# Substitutions in a nanobody modelled against a PqqD family chaperone

The site on this target, a PqqD family peptide modification chaperone from Actinomycetaceae, combines a β-strand, partly hydrophobic helices and several acidic side chains. A binder must cover the nonpolar surface while compensating for the water it strips from polar groups. All structures and binding changes described here are computed predictions, with no laboratory measurement behind them.

Target sequence: MYKLAEEVSWNNVEDGAIVLVERSGEYMHLDKATCDFIDHLTNGQTVEQCIRRVAKIYPDENVTQIRMDYSTILQSLLDQRILEVV

Starting nanobody: QVQLVESGGGSVQAGGSLRLSCAASGRTSSIKYMAWFRQAPGKERENVAVIRRRSGSTYYAESVKGRFTISRDNAKNTVYLQMNSLKPEDTAVYYCAASSSPFGIFNLEETYNYWGQGTQVTVSS

Predicted complex (target, then binder):
């Protein structure tokens, strides 16, 4: 469903990653949960599967809010050309 | 339901220092990240610094590393930006921003739900 964009340089850091999008020259600072989301999506998980996994990890969080957050993050990852639709 | 108010802006000569403050009020317990952005005349607004509210982990734009320090006082729901060794290129309106999302791309404007009105910083040669 999704893959990492071809011209993305990935550097893991303590709490996530610093990603260079080579087309724009922009550095993006991703948190650990966003990195996990990307990893699962690029390994064939659906957005809904990722949301349910996160809801189990953070049981105090509102699931509807998690869904909205993940939709926003996914759109940002696509807009910034960190992810592409396969 | 979060309001952010910046203060501490002003004019200073190059090489000087300023400390900005951002006081958060309202439902501040939902805030996960706070950040400073700036917009110079004729330029796009850019991230300057980010702080995770709980852990205190920080991130800085390359142009300010070593000169600016973001910090927090969770008891006062306030974050600070200490700006040292100021340069004319630092002249901008500085905005405080906050996000209630536990996820995101920290240096993007779209990550932040709440914004202050901005405070002017002017650095003269």
């Amino acid at each position: 469903m999704y893959k990492l964009a071809e011209e993305v340089s990935w550097n893991n850091v303590e709490d996530g990653a610093i990603v260079l999008v080579e087309r724009s020259g922009e550095y993006m600072h991703l948190d650990k949960a966003t990195c996990d989301f990307i990893d699962h999506l690029t390994n064939g998980q659906t957005v809904e599967q990722c949301i349910r996994r996160v809801a189990k990890i953070y049981p105090d969080e509102n699931v509807t809010q998690i869904r909205m957050d993940y939709s926003t993050i996914l759109q940002s990852l696509l807009d910034q050309r960190i992810l592409e639709v396969v | 339901q979060v309001q952010l108010v910046e203060s501490g802006g002003g004019s200073v000569q190059a090489g000087g220092s300023l400390r900005l403050s951002c006081a958060a009020s309202g439902r501040t317990s939902s805030i996960k990240y706070m950040a400073w952005f700036r917009q110079a005349p004729g330029k796009e607004r850019e991230n300057v610094a980010v702080i995770r509210r709980r852990s205190g982990s920080t991130y800085y734009a390359e142009s300010v590393k070593g000169r600016f320090t973001i910090s927090r006082d969770n008891a006062k729901n306030t974050v600070y930006l200490q700006m040292n060794s100021l340069k004319p290129e630092d002249t901008a309106v500085y905005y405080c921003a906050a996000s209630s999302s536990p996820f995101g791309i920290f240096n993007l404007e779209e990550t932040y739900n709440y914004w202050g009105q901005g405070t002017q910083v002017t650095v003269s040669s």

Numbering is sequential along each chain and follows no antibody scheme. The nanobody initially binds mainly through CDR3, which hydrogen-bonds to the target's strand and places Phe103 against target Ala33, Asp69, Tyr70 and Ile73. Each mutant is built on, and compared with, the running best, at first the starting nanobody. All substitutions are in the binder.

## Asn107Asp and Leu108Gln

In CDR3, Asn107 hydrogen-bonds to the backbone of target Tyr27 and His29, while Leu108 packs against target Met28 and Gln80. Replacing both is predicted to impair binding, and the mutant is dropped. No reliable pose emerges. Aspartate lacks the amide hydrogen-bond donor and glutamine is more polar than leucine, so either could be responsible.

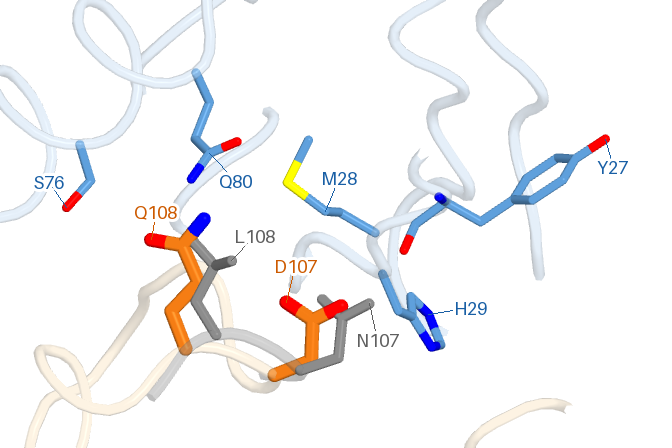
Asn107Asp and Leu108Gln near target Tyr27, Met28, His29 and Gln80, with old side chains gray, new ones orange and target residues blue. These views use one predicted model apiece and draw its polar contacts as dashes; the text counts only contacts that most of the models share.

## Leu108Asn

Here only Leu108, the neighbor of target Met28 and Gln80, changes. The substitution is predicted to impair binding and is not kept. The pose is uncertain, but a small polar amide is probably a poor replacement for leucine beside methionine.

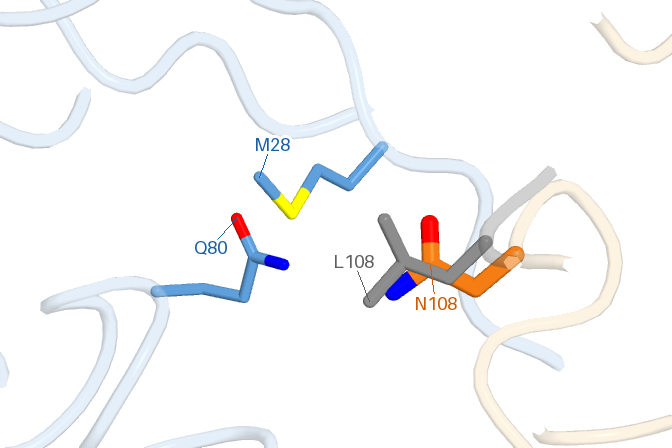
Leu108Asn with target Met28 and Gln80.

## Tyr59Leu and Leu108Val

Tyr59 in CDR2 rests on target His29, and Leu108 on target Met28 and Gln80. Predicted binding is impaired, so the starting design stands. The model cannot place this mutant with confidence. Both replacements are hydrophobic but smaller, and either may fall short of its partner.

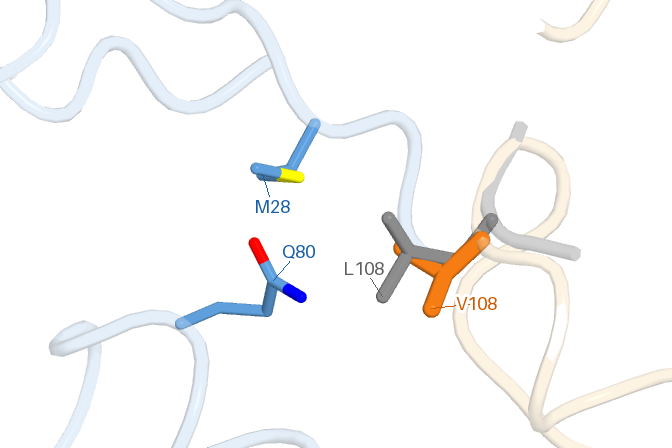
Leu108Val with target Met28 and Gln80.

## Asn107Leu

This substitution exchanges the amide that bonds to the backbone of target Tyr27 and His29 for a hydrocarbon of similar size. It is predicted to impair binding and is discarded. No dependable pose results, plausibly because leucine cannot supply those hydrogen bonds.

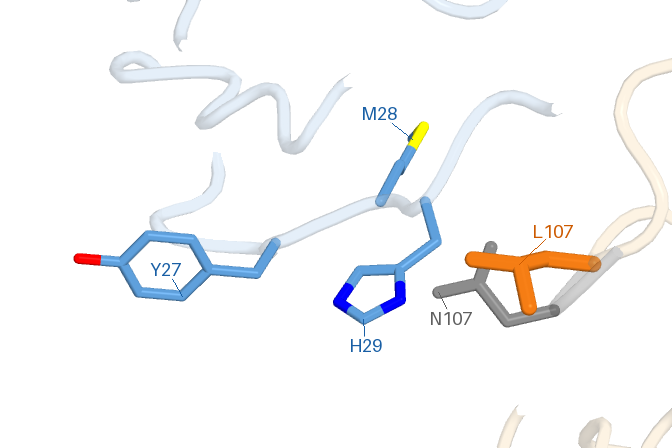
Asn107Leu with target Tyr27, Met28 and His29.

## Arg52His and Ile105Leu

Arg52 in CDR2 has no consistent target contact, whereas Ile105 in CDR3 packs against target Met28, Leu30 and Ser76. The pair is predicted to impair binding and is set aside. The pose is unresolved, and the loss of charge at 52 cannot be separated from the altered branching at 105.

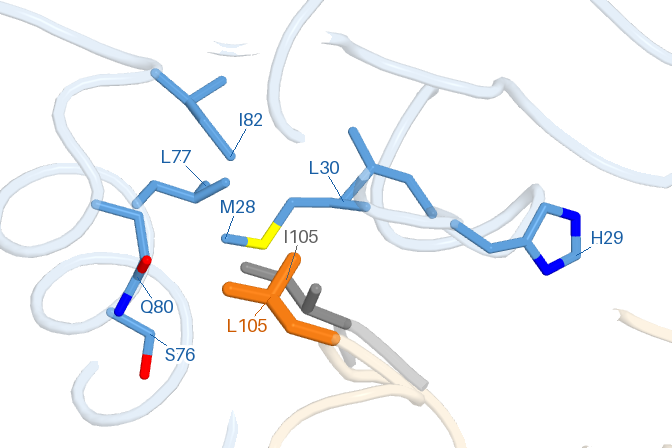
Ile105Leu with target Met28, Leu30 and Ser76.

## Arg52Gly

Arg52, still without a steady partner, loses its entire side chain. The prediction is impaired binding, and the running best is unchanged. The mutant has no trustworthy pose, and the contacts do not explain why. Positive charge near an acidic surface may matter, as may loop stiffness.

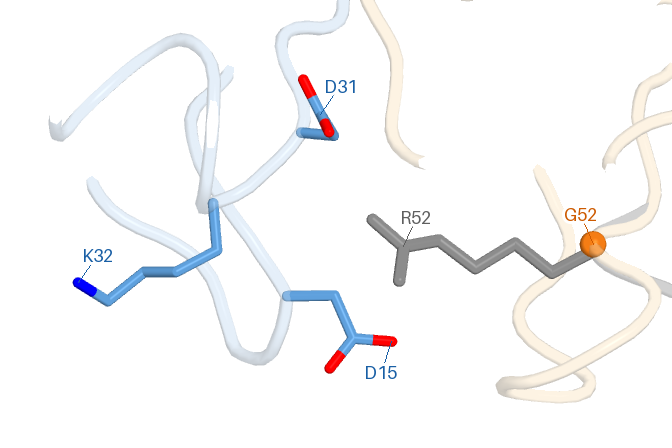
Arg52Gly, laid onto the earlier design's pose, with target Asp15, Asp31 and Lys32.

## Ser100Thr and Pro102Arg

In CDR3, Ser100 makes no regular target contact and Pro102 only grazes target Asp31 and Asp69. Together the substitutions are predicted to improve binding, and this mutant becomes the running best. Arg102 forms a salt bridge with target Glu61, binder Tyr33 gains a hydrogen bond to target Asp31, and Thr100 has no steady partner. The charge pair is a likely contributor, although neither substitution is tested alone.

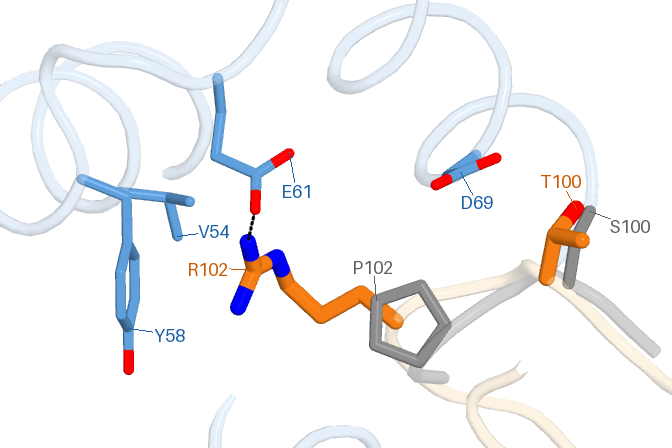
Pro102Arg and Ser100Thr with target Tyr58, Glu61 and Asp69.

## Tyr33Met and Gly104Asp

Tyr33 in CDR1 hydrogen-bonds to target Asp31, and the backbone of Gly104 in CDR3 bonds to target Asp31 and Thr34. Changing both is predicted to impair binding severely, and neither is retained. No credible pose is found. Both substitutions alter the surroundings of target Asp31, but this mutant cannot show whether one or the combination is at fault.

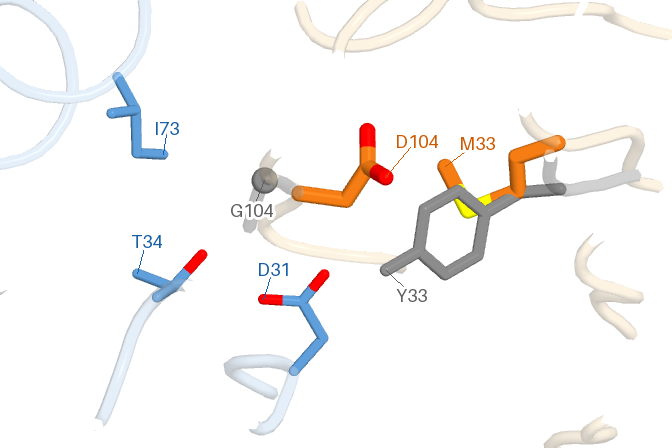
Gly104Asp and Tyr33Met with target Asp31 and Thr34.

## Ser101His and Asn107Tyr

Ser101 in CDR3 brushes target Asp69. Asn107 bonds to the target's strand backbone and packs against its Met28 and His29. Predicted binding is greatly impaired, and the mutant is rejected. Its pose is uncertain. Tyrosine probably cannot reproduce the short amide's bonding geometry, though histidine may share the blame.

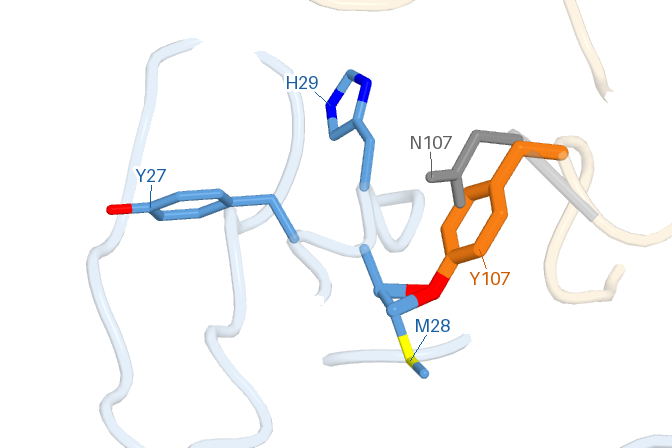
Asn107Tyr with target Tyr27, Met28 and His29.

## Arg52Lys and Arg53Trp

In the running best, Arg52 now forms a salt bridge with target Asp31, while its CDR2 neighbor Arg53 has no stable contact. This mutant is predicted to improve binding and is carried forward. Lys52 pairs with target Asp15 instead, and Trp53 finds no steady partner. Position 52 stays positive beside the acidic residues, but the source of the gain is unclear.

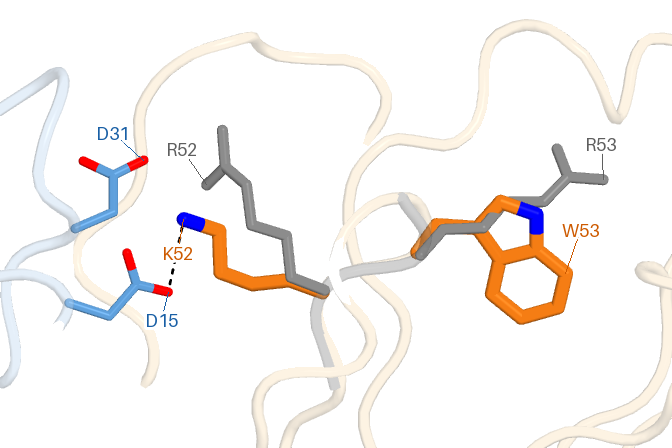
Arg52Lys and Arg53Trp with target Asp15 and Asp31.

## Tyr59Gln and Leu108Tyr

Tyr59 lies against target His29, and Leu108 against target Met28 and Gln80. The two substitutions are predicted to impair binding and are not adopted. Gln59 still packs on target His29. Tyr108 packs on and hydrogen-bonds to target Gln80 but loses Met28. The new bond may not repay the lost nonpolar contact or the missing ring at 59.

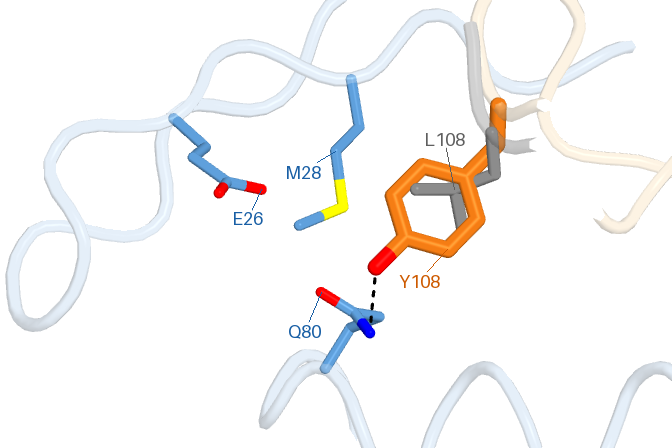
Leu108Tyr with target Glu26, Met28 and Gln80.

## Ile105Glu and Phe106Tyr

Ile105 contacts target Met28, Leu30, Ile73 and Ser76. Phe106 pairs its backbone with target His29 and packs against target His29, Leu30 and Asp31. The model predicts strongly impaired binding, so the running best stays. No firm pose is obtained. Forcing a carboxylate among hydrophobic side chains is the likelier cause, although the pair does not isolate it.

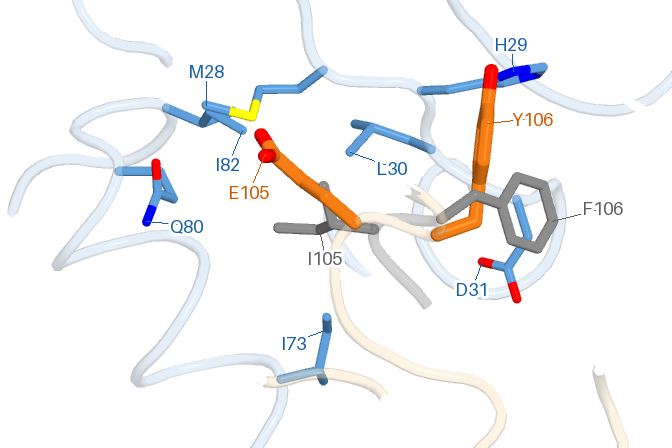
Ile105Glu and Phe106Tyr, laid onto the earlier design's pose, with target Met28, His29, Leu30 and Ile73.

## Tyr33Ser

Binder Tyr33 both hydrogen-bonds to and packs against target Asp31. Shortening it to serine is predicted to improve binding, giving a new running best. Ser33 has no lasting contact, but binder Lys52 moves its salt bridge from target Asp15 to Asp31, and Leu108 loses contact with target Met28. Removing the ring may give lysine access to Asp31.

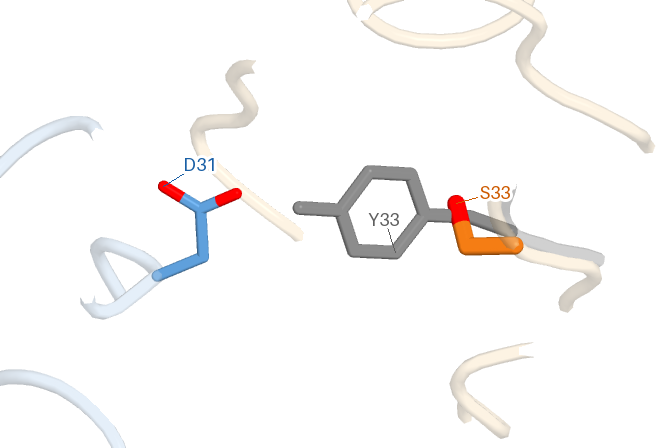
Tyr33Ser with target Asp31.

## Phe106Tyr

Phe106, backbone-bonded to target His29 and packed against target His29 and Asp31, now gains a hydroxyl as the sole change. Predicted binding improves, and the substitution is kept. Tyr106 makes the same contacts, while binder Arg102 loses a salt bridge it had formed with target Asp69. The contacts do not account for the gain, though a hydroxyl may suit these polar surroundings.

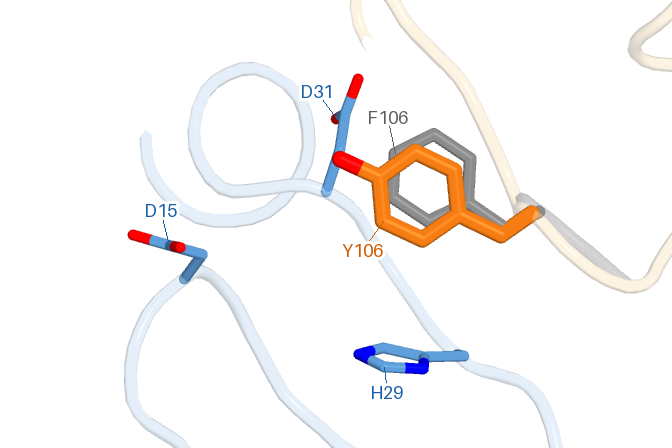
Phe106Tyr with target Asp15, His29 and Asp31.

## Ser57Asn

Ser57 in CDR2 makes only glancing contact with target Asp15. Asparagine is predicted to leave binding essentially unchanged and is not carried forward. It packs against and hydrogen-bonds to that aspartate, but the bond may merely replace one with water.

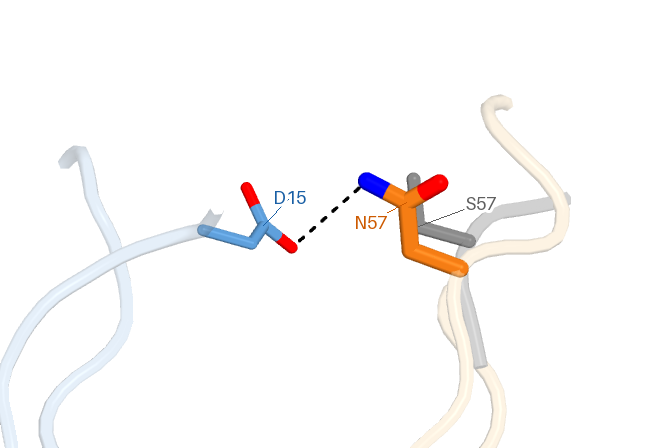
Ser57Asn with target Asp15.

## Gly104Asp

Gly104, whose backbone bonds to target Asp31 and Thr34, is now replaced on its own. Predicted binding is about the same, and glycine stays. The backbone bonds persist, and both Asp104 and binder Lys52 pack against target Asp31. The added contact and nearby lysine may offset repulsion between the carboxylates. Aspartate is thus tolerated in this background, although it accompanied a large loss earlier with Tyr33Met.

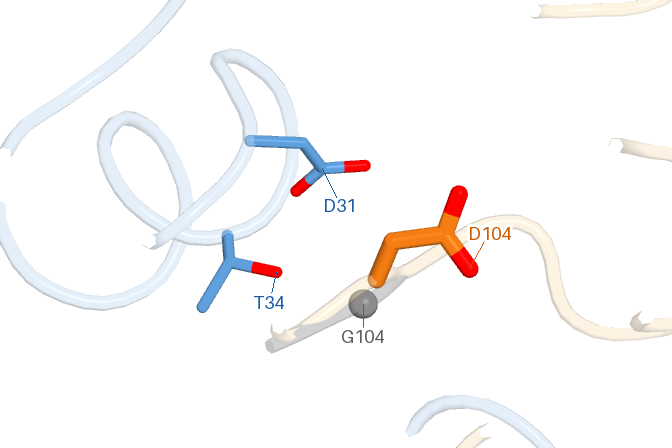
Gly104Asp with target Asp31 and Thr34.

## Thr111Leu

Thr111 in CDR3 has no persistent target contact. Leucine here is predicted to improve binding and joins the running best. It lightly touches target Thr72, Ile73 and Ser76, and binder Phe103 gains packing against target Phe37. The benefit may be partly indirect, with the loop settling more closely against the helices.

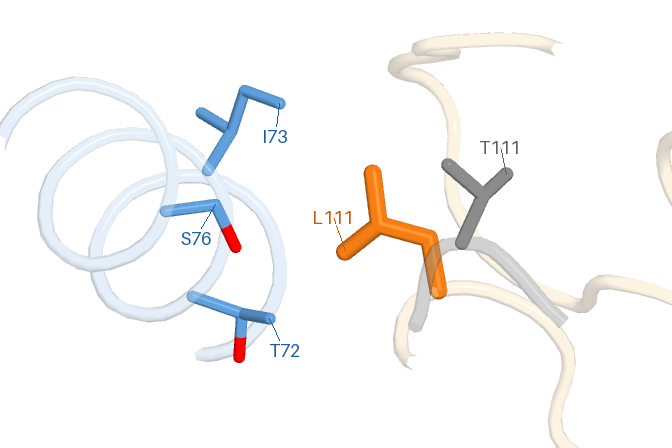
Thr111Leu with target Thr72, Ile73 and Ser76.

## Arg102Tyr

Arg102 forms a salt bridge with target Glu61, packs against target Asp69 and bonds to it through the backbone. Tyrosine is predicted to impair binding, so arginine remains. Tyr102 keeps the backbone bond and packs on target Ala33, which apparently does not compensate for the lost charge pair.

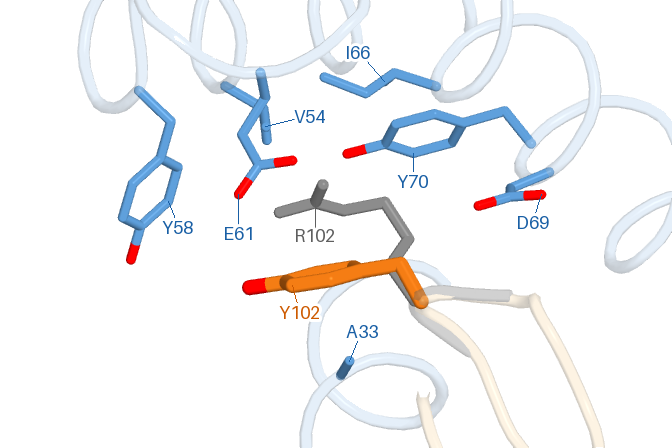
Arg102Tyr with target Ala33, Glu61 and Asp69.

## Tyr106Phe

Tyr106 pairs its backbone with target His29 and packs against target His29 and Asp31. Removing its hydroxyl is predicted to impair binding, and tyrosine is retained. Phe106 preserves the His29 contacts but no longer packs on Asp31. This agrees with the forward substitution, although no hydrogen bond from the hydroxyl is identified.

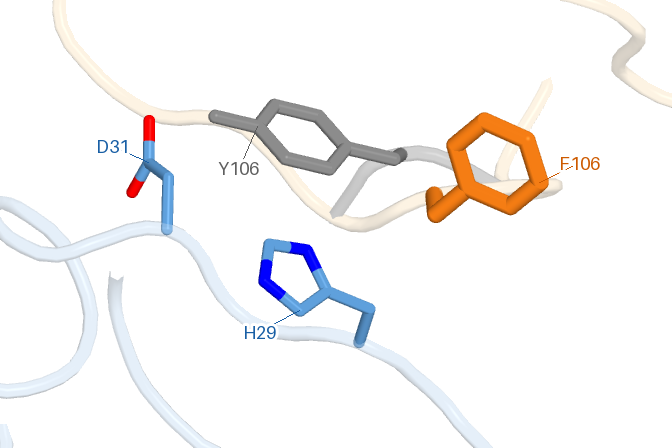
Tyr106Phe with target His29 and Asp31.

## The resulting design and what the target favors

The best design overall carries Tyr33Ser, Arg52Lys, Arg53Trp, Ser100Thr, Pro102Arg, Phe106Tyr and Thr111Leu. It is predicted to bind far better than the starting nanobody, with a confidently modelled interface.

Final nanobody: QVQLVESGGGSVQAGGSLRLSCAASGRTSSIKSMAWFRQAPGKERENVAVIKWRSGSTYYAESVKGRFTISRDNAKNTVYLQMNSLKPEDTAVYYCAASTSRFGIYNLEELYNYWGQGTQVTVSS

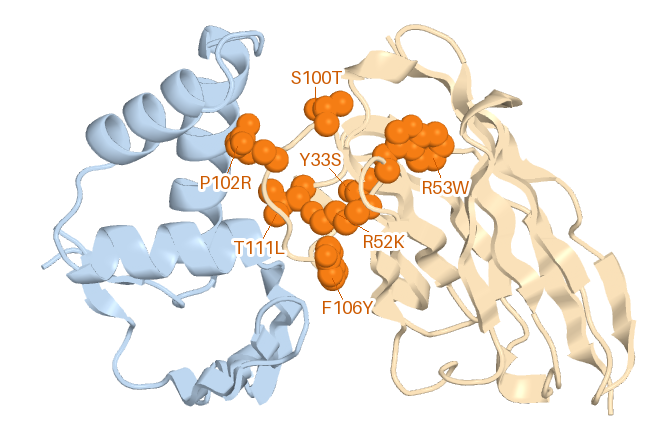
The final complex, with the target pale blue, the binder pale orange and side chains that differ from the start as orange spheres.

The predictions favor a CDR3 that hydrogen-bonds along the target's strand, through the backbone at binder positions 104 and 106 and an asparagine side chain at 107. Tyrosine is preferred to phenylalanine at 106. Hydrophobic residues cover the adjoining surface: Phe103, never varied, lies against the helices, Ile105 meets target Met28, Leu30 and Ile73, and Leu108 meets target Gln80. Leucine at 111 helps at the edge, and Tyr59 rests on target His29.

The target's acidic residues favor positive partners, with Arg102 facing target Glu61 and Lys52 facing target Asp31, and a small serine at binder position 33 appears to leave room for the latter pair. The predictions argue against removing either charge, replacing Asn107 or making position 108 small and polar. Glutamate at 105 also looks unfavorable, though it is tested only in a pair. Extra polar contacts at 57 or 104 bring no predicted benefit.